Tuning a minibinder against an HTH hxlR-type domain

A phenylalanine sits on a helix of the target, an HTH hxlR-type domain-containing protein, offering an aromatic ring at a site that also includes several arginines and a valine-rich stretch of strand and loop. The binder is a helical miniprotein of 77 residues.

Target sequence: MKDNISGCSVEEAMTVLGGRWRMLIISFLLEKPMRFNELRRAIPNISQRMLTLELRFLEEEGLILREVYAQVPVKVEYSITAEGQKLNKLVNTLQEVGLWLKSR

Starting binder sequence: SDLDDLPDQAYAVVQTALKNISKEKDEELKRKIRKKLRKLAKMGNPVNLVKIVEASRKVKAGKMSVKEFSKVLDKLL

Backbone model:
Amino acid sequence: MKDNISGCSVEEAMTVLGGRWRMLIISFLLEKPMRFNELRRAIPNISQRMLTLELRFLEEEGLILREVYAQVPVKVEYSITAEGQKLNKLVNTLQEVGLWLKSR
Amino acid sequence: SDLDDLPDQAYAVVQTALKNISKEKDEELKRKIRKKLRKLAKMGNPVNLVKIVEASRKVKAGKMSVKEFSKVLDKLL
Repeated sequence: MKDNISGCSVEEAMTVLGGRWRMLIISFLLEKPMRFNELRRAIPNISQRMLTLELRFLEEEGLILREVYAQVPVKVEYSITAEGQKLNKLVNTLQEVGLWLKSR
Repeated sequence: SDLDDLPDQAYAVVQTALKNISKEKDEELKRKIRKKLRKLAKMGNPVNLVKIVEASRKVKAGKMSVKEFSKVLDKLL
């Protein structure tokens, strides 16, 4: 983050949470655990490759958990972590702002 | 990464297995296992994917060595 060091907390948040998909994925997982194809159906404009990359990023940041169930076929679920739960207030605020922006 | 083109289920199995063997100090053995896991993941056999997860959990639990895990993978190939 060498070229945007302003000391601003908003900039730090956007470094991790920015983009079209991350907060949207988080918003769904705050409601319930979901499988990959459930997320794809909930977010029809995301490509499979992009969803894969965003889920891996969010897992690496510790905001979501990937759980593997040893059954045939293998079941994989994504869920929010305790750290990711901290984003609930932000999701609620983003929803309110989104409604306001849409009504303009 | 060489795992980026895997379907989600196969990717999750490989990542789980790699995590469960991560304490192994023999880096060459880990590299060979990664190659075997990638091949098995691309084959996509549902029963074999479950066997990989189960065997890797035995390694994590101390019930199977990483060398034995590698031989399990050879039997699935």

All structures and binding effects here come from computation, and none is measured.

At the start, binder helix 1 lays D8 against target F36 and Y78, Y11 against target R56 and R66, and A12 and V13 against target V76 and V74, respectively. Helix 3 follows the target from V68 to P73, with binder V50 covering the loop. Each step applies its replacements to the running best, initially this design. Below, target residues are always labelled as such, and all others belong to the binder.

Step 1. The Q9N, K19Y variant is predicted to gain a great deal of affinity for the target. On helix 1, K19 has no lasting partner, whereas Y19 lies against target R56 and hydrogen-bonds to target E60. Tyrosine suits such a pair, offering a flat ring to arginine and a hydroxyl to glutamate. The shorter N9 gives up a hydrogen bond to the backbone of target V74, while D8 gains contact with target N37 and a salt bridge to target R40. The credit cannot be divided, and both replacements enter the running best.

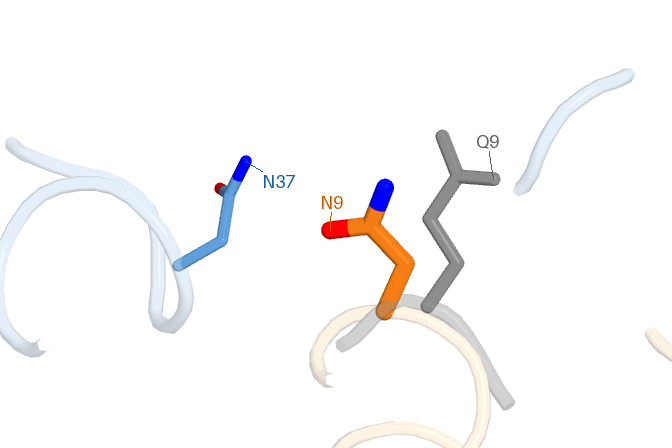
Q9N near target N37, with the old binder laid onto the new pose, the old side chain in gray, the new one in orange and the target residue in blue. Each close-up shows one of several predicted models, with close polar atoms joined by dashes; the description keeps to bonds found in a majority of the models.

Step 2. The computed effect of A12K, V13N, Y19F and K60Y on binding is strongly negative. The variant cannot be placed reliably on the target, so only the old contacts offer clues. A12 nestles against target F36 and V76, and V13 against target V74, hydrophobic surroundings that probably disfavor lysine and asparagine. F19 lacks the hydroxyl that bonds to target E60, while K60 has no regular contact to lose.

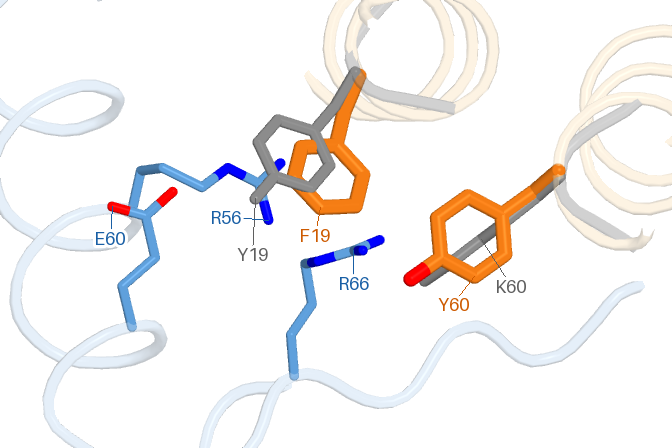
Y19F and K60Y, overlaid on the earlier design's pose, with target R56, E60 and R66.

Step 3. The prediction for V13Y with Y19Q reads: sharply affinity-reducing. Again no trustworthy complex emerges. Tyrosine may be too bulky for the space V13 occupies beside target V74, and glutamine has no ring to lay against target R56. Either change could be responsible.

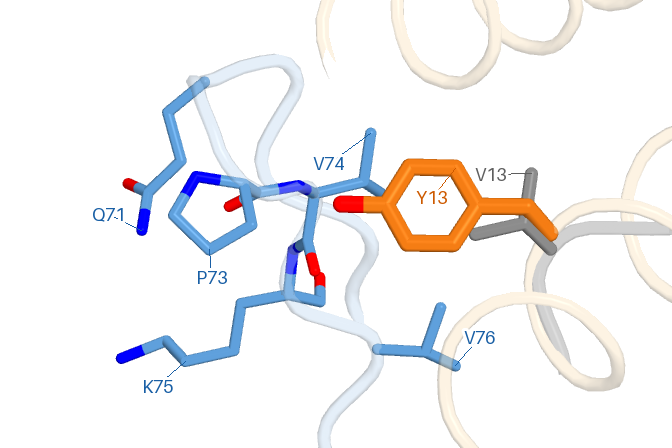
V13Y, overlaid on the earlier design's pose, with target Q71 and P73 through V76.

Step 4. The V47E, L49F variant is modelled as about equal to the running best in binding. These helix 3 positions only graze target V72 and V74, respectively, both before and after. They appear to lie at the rim, where a new charge or a larger ring matters little. The running best stays as it is.

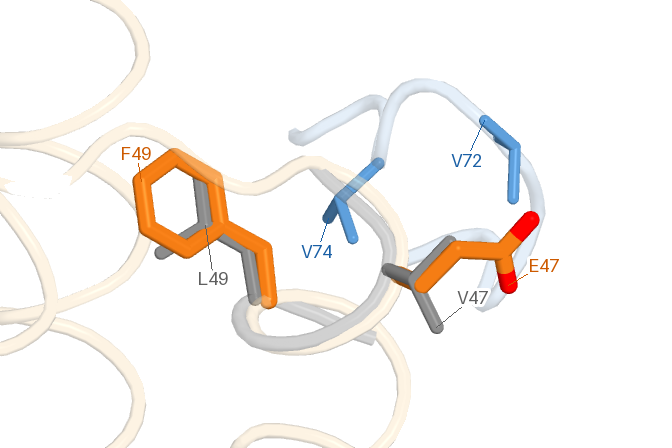
V47E and L49F with target V72 and V74.

Step 5. Built into the running best, L6T, T16E, V50M and R57V are expected to loosen binding greatly. In the loop before helix 1, T6 loses the backbone hydrogen bond that L6 makes to target Q48. V57 loses arginine's contact with target V68, including a hydrogen bond to its backbone. M50 still covers target A70, Q71 and V72 but misses target V74. E16 turns a hydrogen bond with target R66 into a salt bridge, which apparently cannot offset the rest.

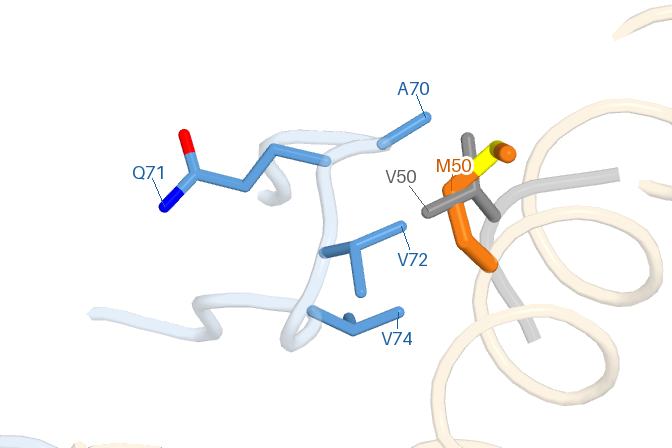
V50M with target A70, Q71, V72 and V74.

Step 6. Basically, N9G with Y19L pushes predicted binding downward. L19 merely brushes target R56, E59 and R66, where tyrosine rests firmly against target R56 and bonds to target E60. That loss is a plausible cause. Position 9 has no steady partner in either form, but glycine tends to destabilize helices and may add to the cost.

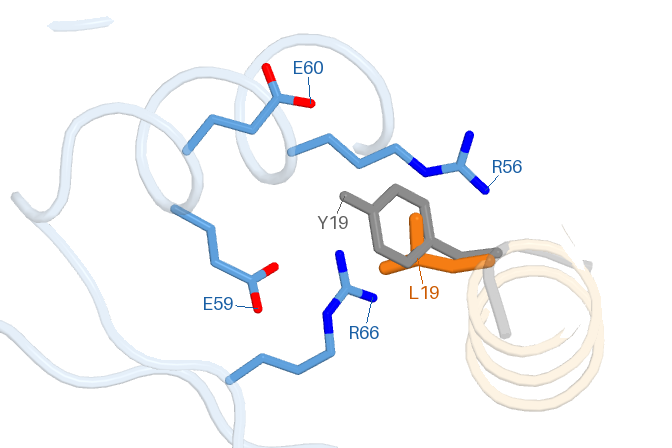
Y19L with target R56, E59, E60 and R66.

Step 7. The A12Y, V53A variant is predicted to lose much of its affinity. No dependable bound arrangement is found. The replacements change size in opposite directions: tyrosine probably overfills the space beside target F36 and V76, while alanine removes the branched group that meets target V68 and V74. Both crowding and gaps can spoil a hydrophobic fit.

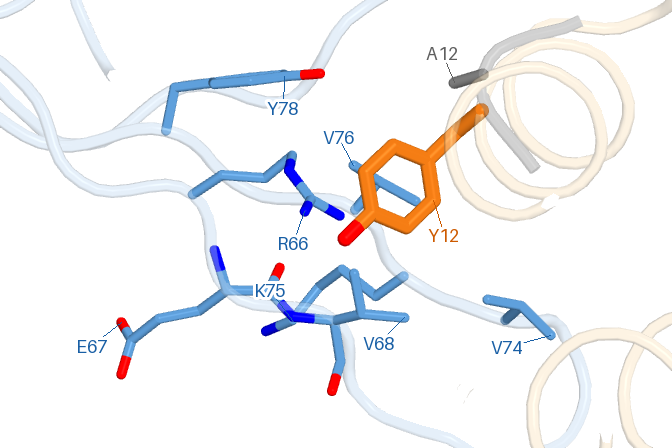
A12Y, overlaid on the earlier design's pose, with target residues including R66, V68, V74, V76 and Y78.

Step 8. The modelled effect of D8N, Y11I, Y19W and V50Q on binding is heavily negative. N8 resembles aspartate in shape but is uncharged, and it keeps only target F36, losing the salt bridge to target R40. I11 gives up tyrosine's contacts with target F36 and Q48, W19 finds no stable partner, and Q50 lets go of target V74. The binder shifts, and new hydrogen bonds from D4 and D5 to target N37 do not rescue it.

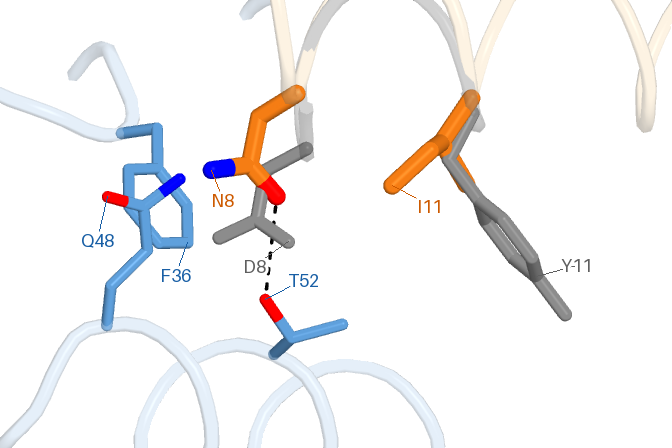
D8N and Y11I with target F36, Q48 and T52, the old binder laid onto the new pose.

Step 9. For L6N, T16E, Y19R and P46W, the computed verdict is: strongly affinity-reducing. The hydrogen bonds from positions 6, 16 and 19 to target Q48, R66 and E60 disappear, and R19 may be repelled by target R56. The binder moves, with N6 meeting target F36 and the bulky W46 meeting target P73 and V74 instead of target V72. Although unchanged, D8 loses its salt bridge to target R40, showing how replacements can disturb contacts elsewhere.

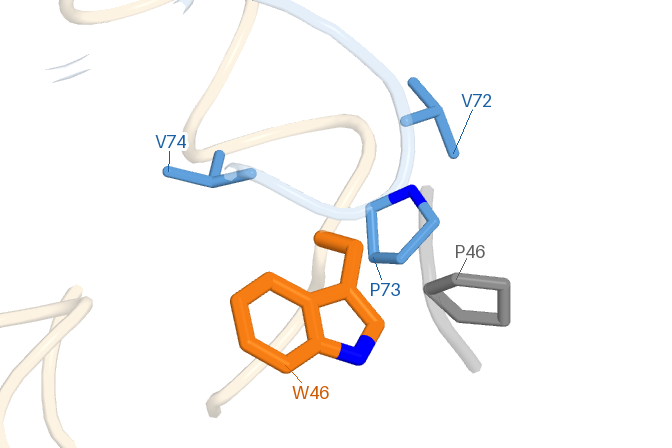
P46W with target V72, P73 and V74.

Step 10. The D4S, L6R, D8E, V50A variant is expected to be a far weaker binder than the running best. E8 preserves the salt bridge to target R40 but loses the hydrogen bond to target Q48, and R6 disengages. A50 only skims the target loop that valine covers. Y11 and A12 also come away from target F36, while S4 and D5 gain bonds to target N37. Keeping the charge at position 8 is evidently not enough to carry these changes.

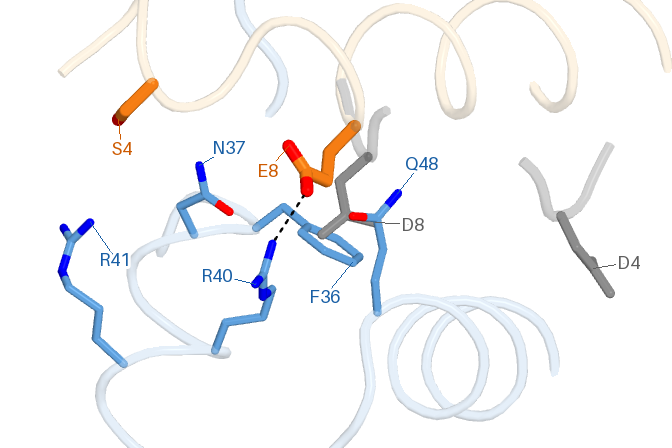
D8E and D4S with target F36, N37, R40, R41 and Q48, the old binder laid onto the new pose.

Step 11. Introduced into the running best, D8L and Q15D loosen modelled binding severely. Leucine can form neither the salt bridge to target R40 nor the side-chain hydrogen bond to target Q48, and it retains only target N37. D15 trades contact with target T52 for salt bridges to target R56 and R66. These look attractive, yet L6 releases target Q48 and A12 leaves target F36, suggesting that the network around D8 is worth more.

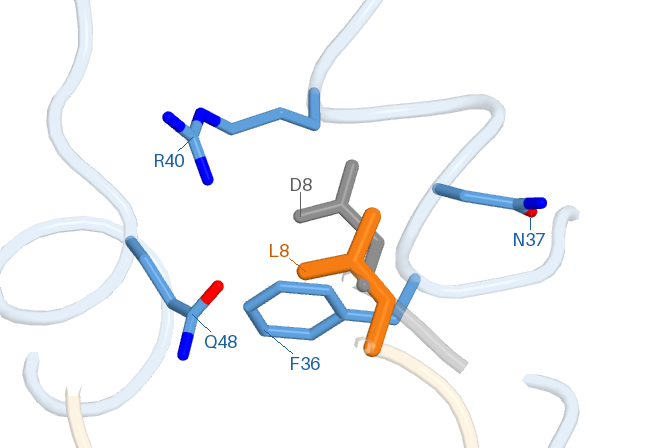
D8L with target F36, N37, R40 and Q48.

Step 12. Put simply, L6H, A12M, V13Y and V50L push computed binding far downward. The variant has no convincing placement on the target. A12, V13 and V50 are compact residues that sit against the target's valine-rich stretch, and all grow at once. Their replacements remain largely hydrophobic, so crowding is a reasonable guess, though H6 may contribute.

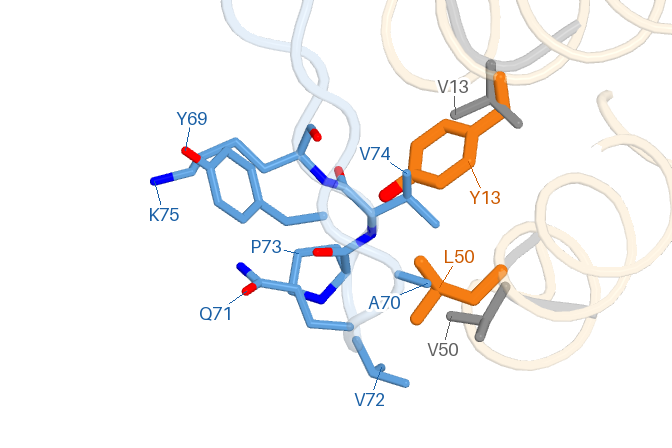
V50L and V13Y, overlaid on the earlier design's pose, with target Y69 through K75.

Step 13. The D8P, Q15R, E54D, R57V variant is expected to lose affinity by a wide margin. Its bound position is too uncertain to read contacts from. Proline removes the charge that pairs with target R40 and may distort helix 1. R15 brings positive charge toward an arginine-rich surface, and valine cannot reproduce the hydrogen bond from R57 to target V68. E54 has only a glancing contact with target A70 to lose.

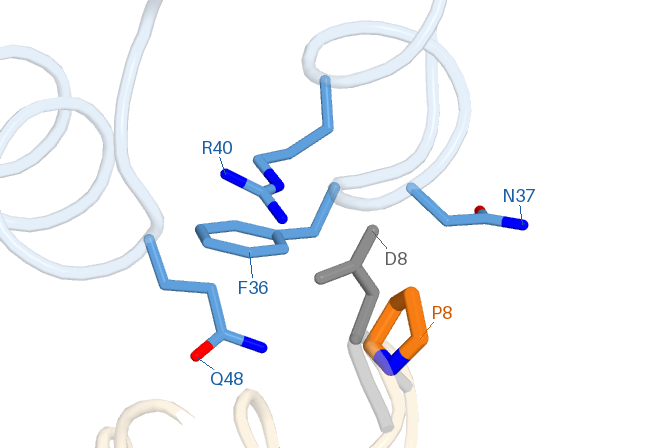
D8P, overlaid on the earlier design's pose, with target F36, N37, R40 and Q48.

Step 14. The predicted effect of Y19W and R57D on binding is negative. W19 lies against target R56 and E60 but lacks tyrosine's hydrogen bond. The short, acidic D57 cannot donate a hydrogen bond to the backbone of target V68 and loses touch with it. D8 also fits less closely against target R40. Helices 1 and 3 each give up a polar attachment, and either loss could explain the decline.

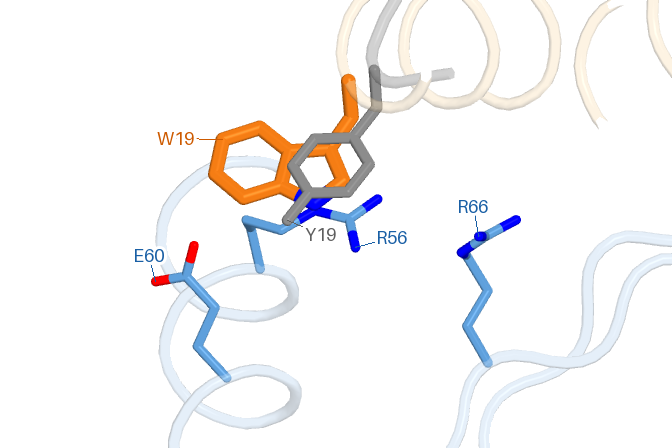
Y19W with target R56, E60 and R66.

Step 15. The prediction for S1D, V47E, L49F and V53I reads: affinity-enhancing. I53 meets target V68 and V74 just as valine does, and its extra carbon may fill that space better. D1 comes faintly into contact with target R49, an opposite charge, where serine has no regular partner. E47 and F49 remain peripheral, and their neutral showing in step 4 points toward S1D or V53I, though the contacts change too little to settle it. All four replacements join the running best.

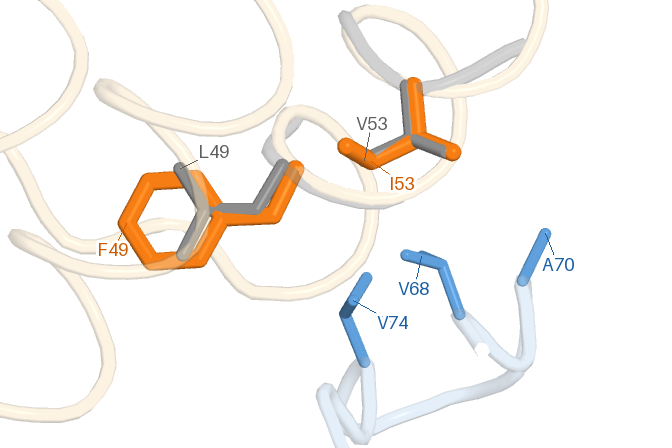
V53I and L49F with target V68, A70 and V74.

Step 16. The Q15G, F49L variant is computed to bind about as well as the running best. Q15 touches target T52 and, in this background, hydrogen-bonds to target R56, which G15 hardly reaches. Position 49 stays at the fringe of target V74. I53 loses target V74, but N9 bonds to that residue's backbone, Y11 meets target R49 and E47 meets target V72, so gains may balance losses. Neither replacement is kept.

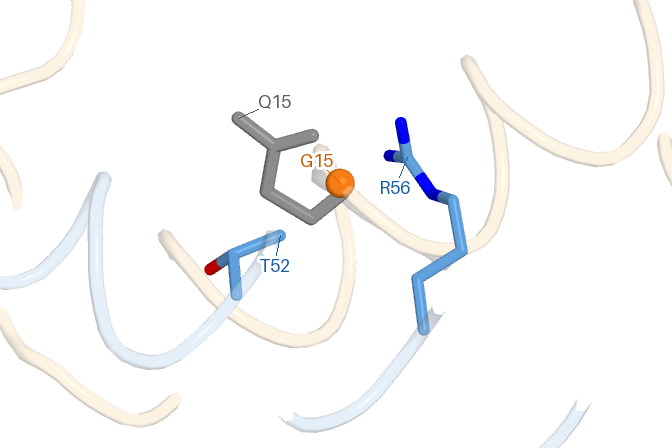
Q15G with target T52 and R56.

The overall best is the design from step 15, carrying S1D, Q9N, K19Y, V47E, L49F and V53I. It is predicted to bind far better than the start, and its interface is modelled with confidence.

Final binder sequence: DDLDDLPDNAYAVVQTALYNISKEKDEELKRKIRKKLRKLAKMGNPENFVKIIEASRKVKAGKMSVKEFSKVLDKLL

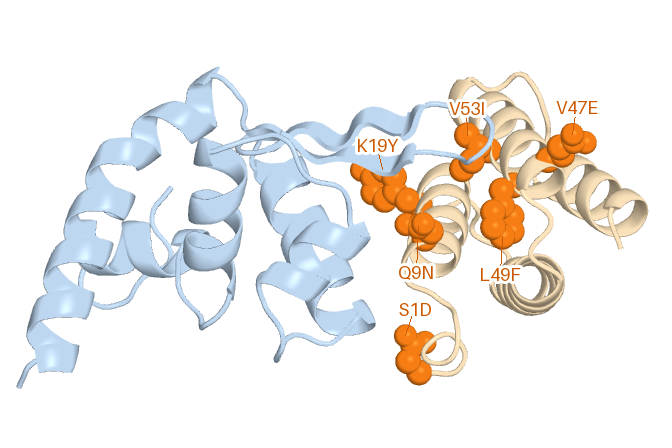
The whole final complex, with the target in pale blue, the binder in pale orange and side chains that differ from the start as orange spheres.

The predictions favor a binder with polar anchors flanking a compact hydrophobic center. On helix 1, that means aspartate at position 8 for target R40 and Q48, and tyrosine at 19 for target R56 and E60. Between them, Y11 and a small A12 meet target F36, V13 meets target V74, and T16 bonds to target R66. On helix 3, the favored set is valine at 50 against the target loop, isoleucine at 53 against target V68 and V74, and arginine at 57 reaching the target backbone. Positions 47 and 49 appear tolerant, and 15 accepts glycine.

The predictions disfavor variants that enlarge positions 12 or 13, replace V50, or remove the polar bonds of D8, Y19 or R57, even when new salt bridges appear elsewhere. Because every step combines replacements, each of these single-position preferences remains an inference.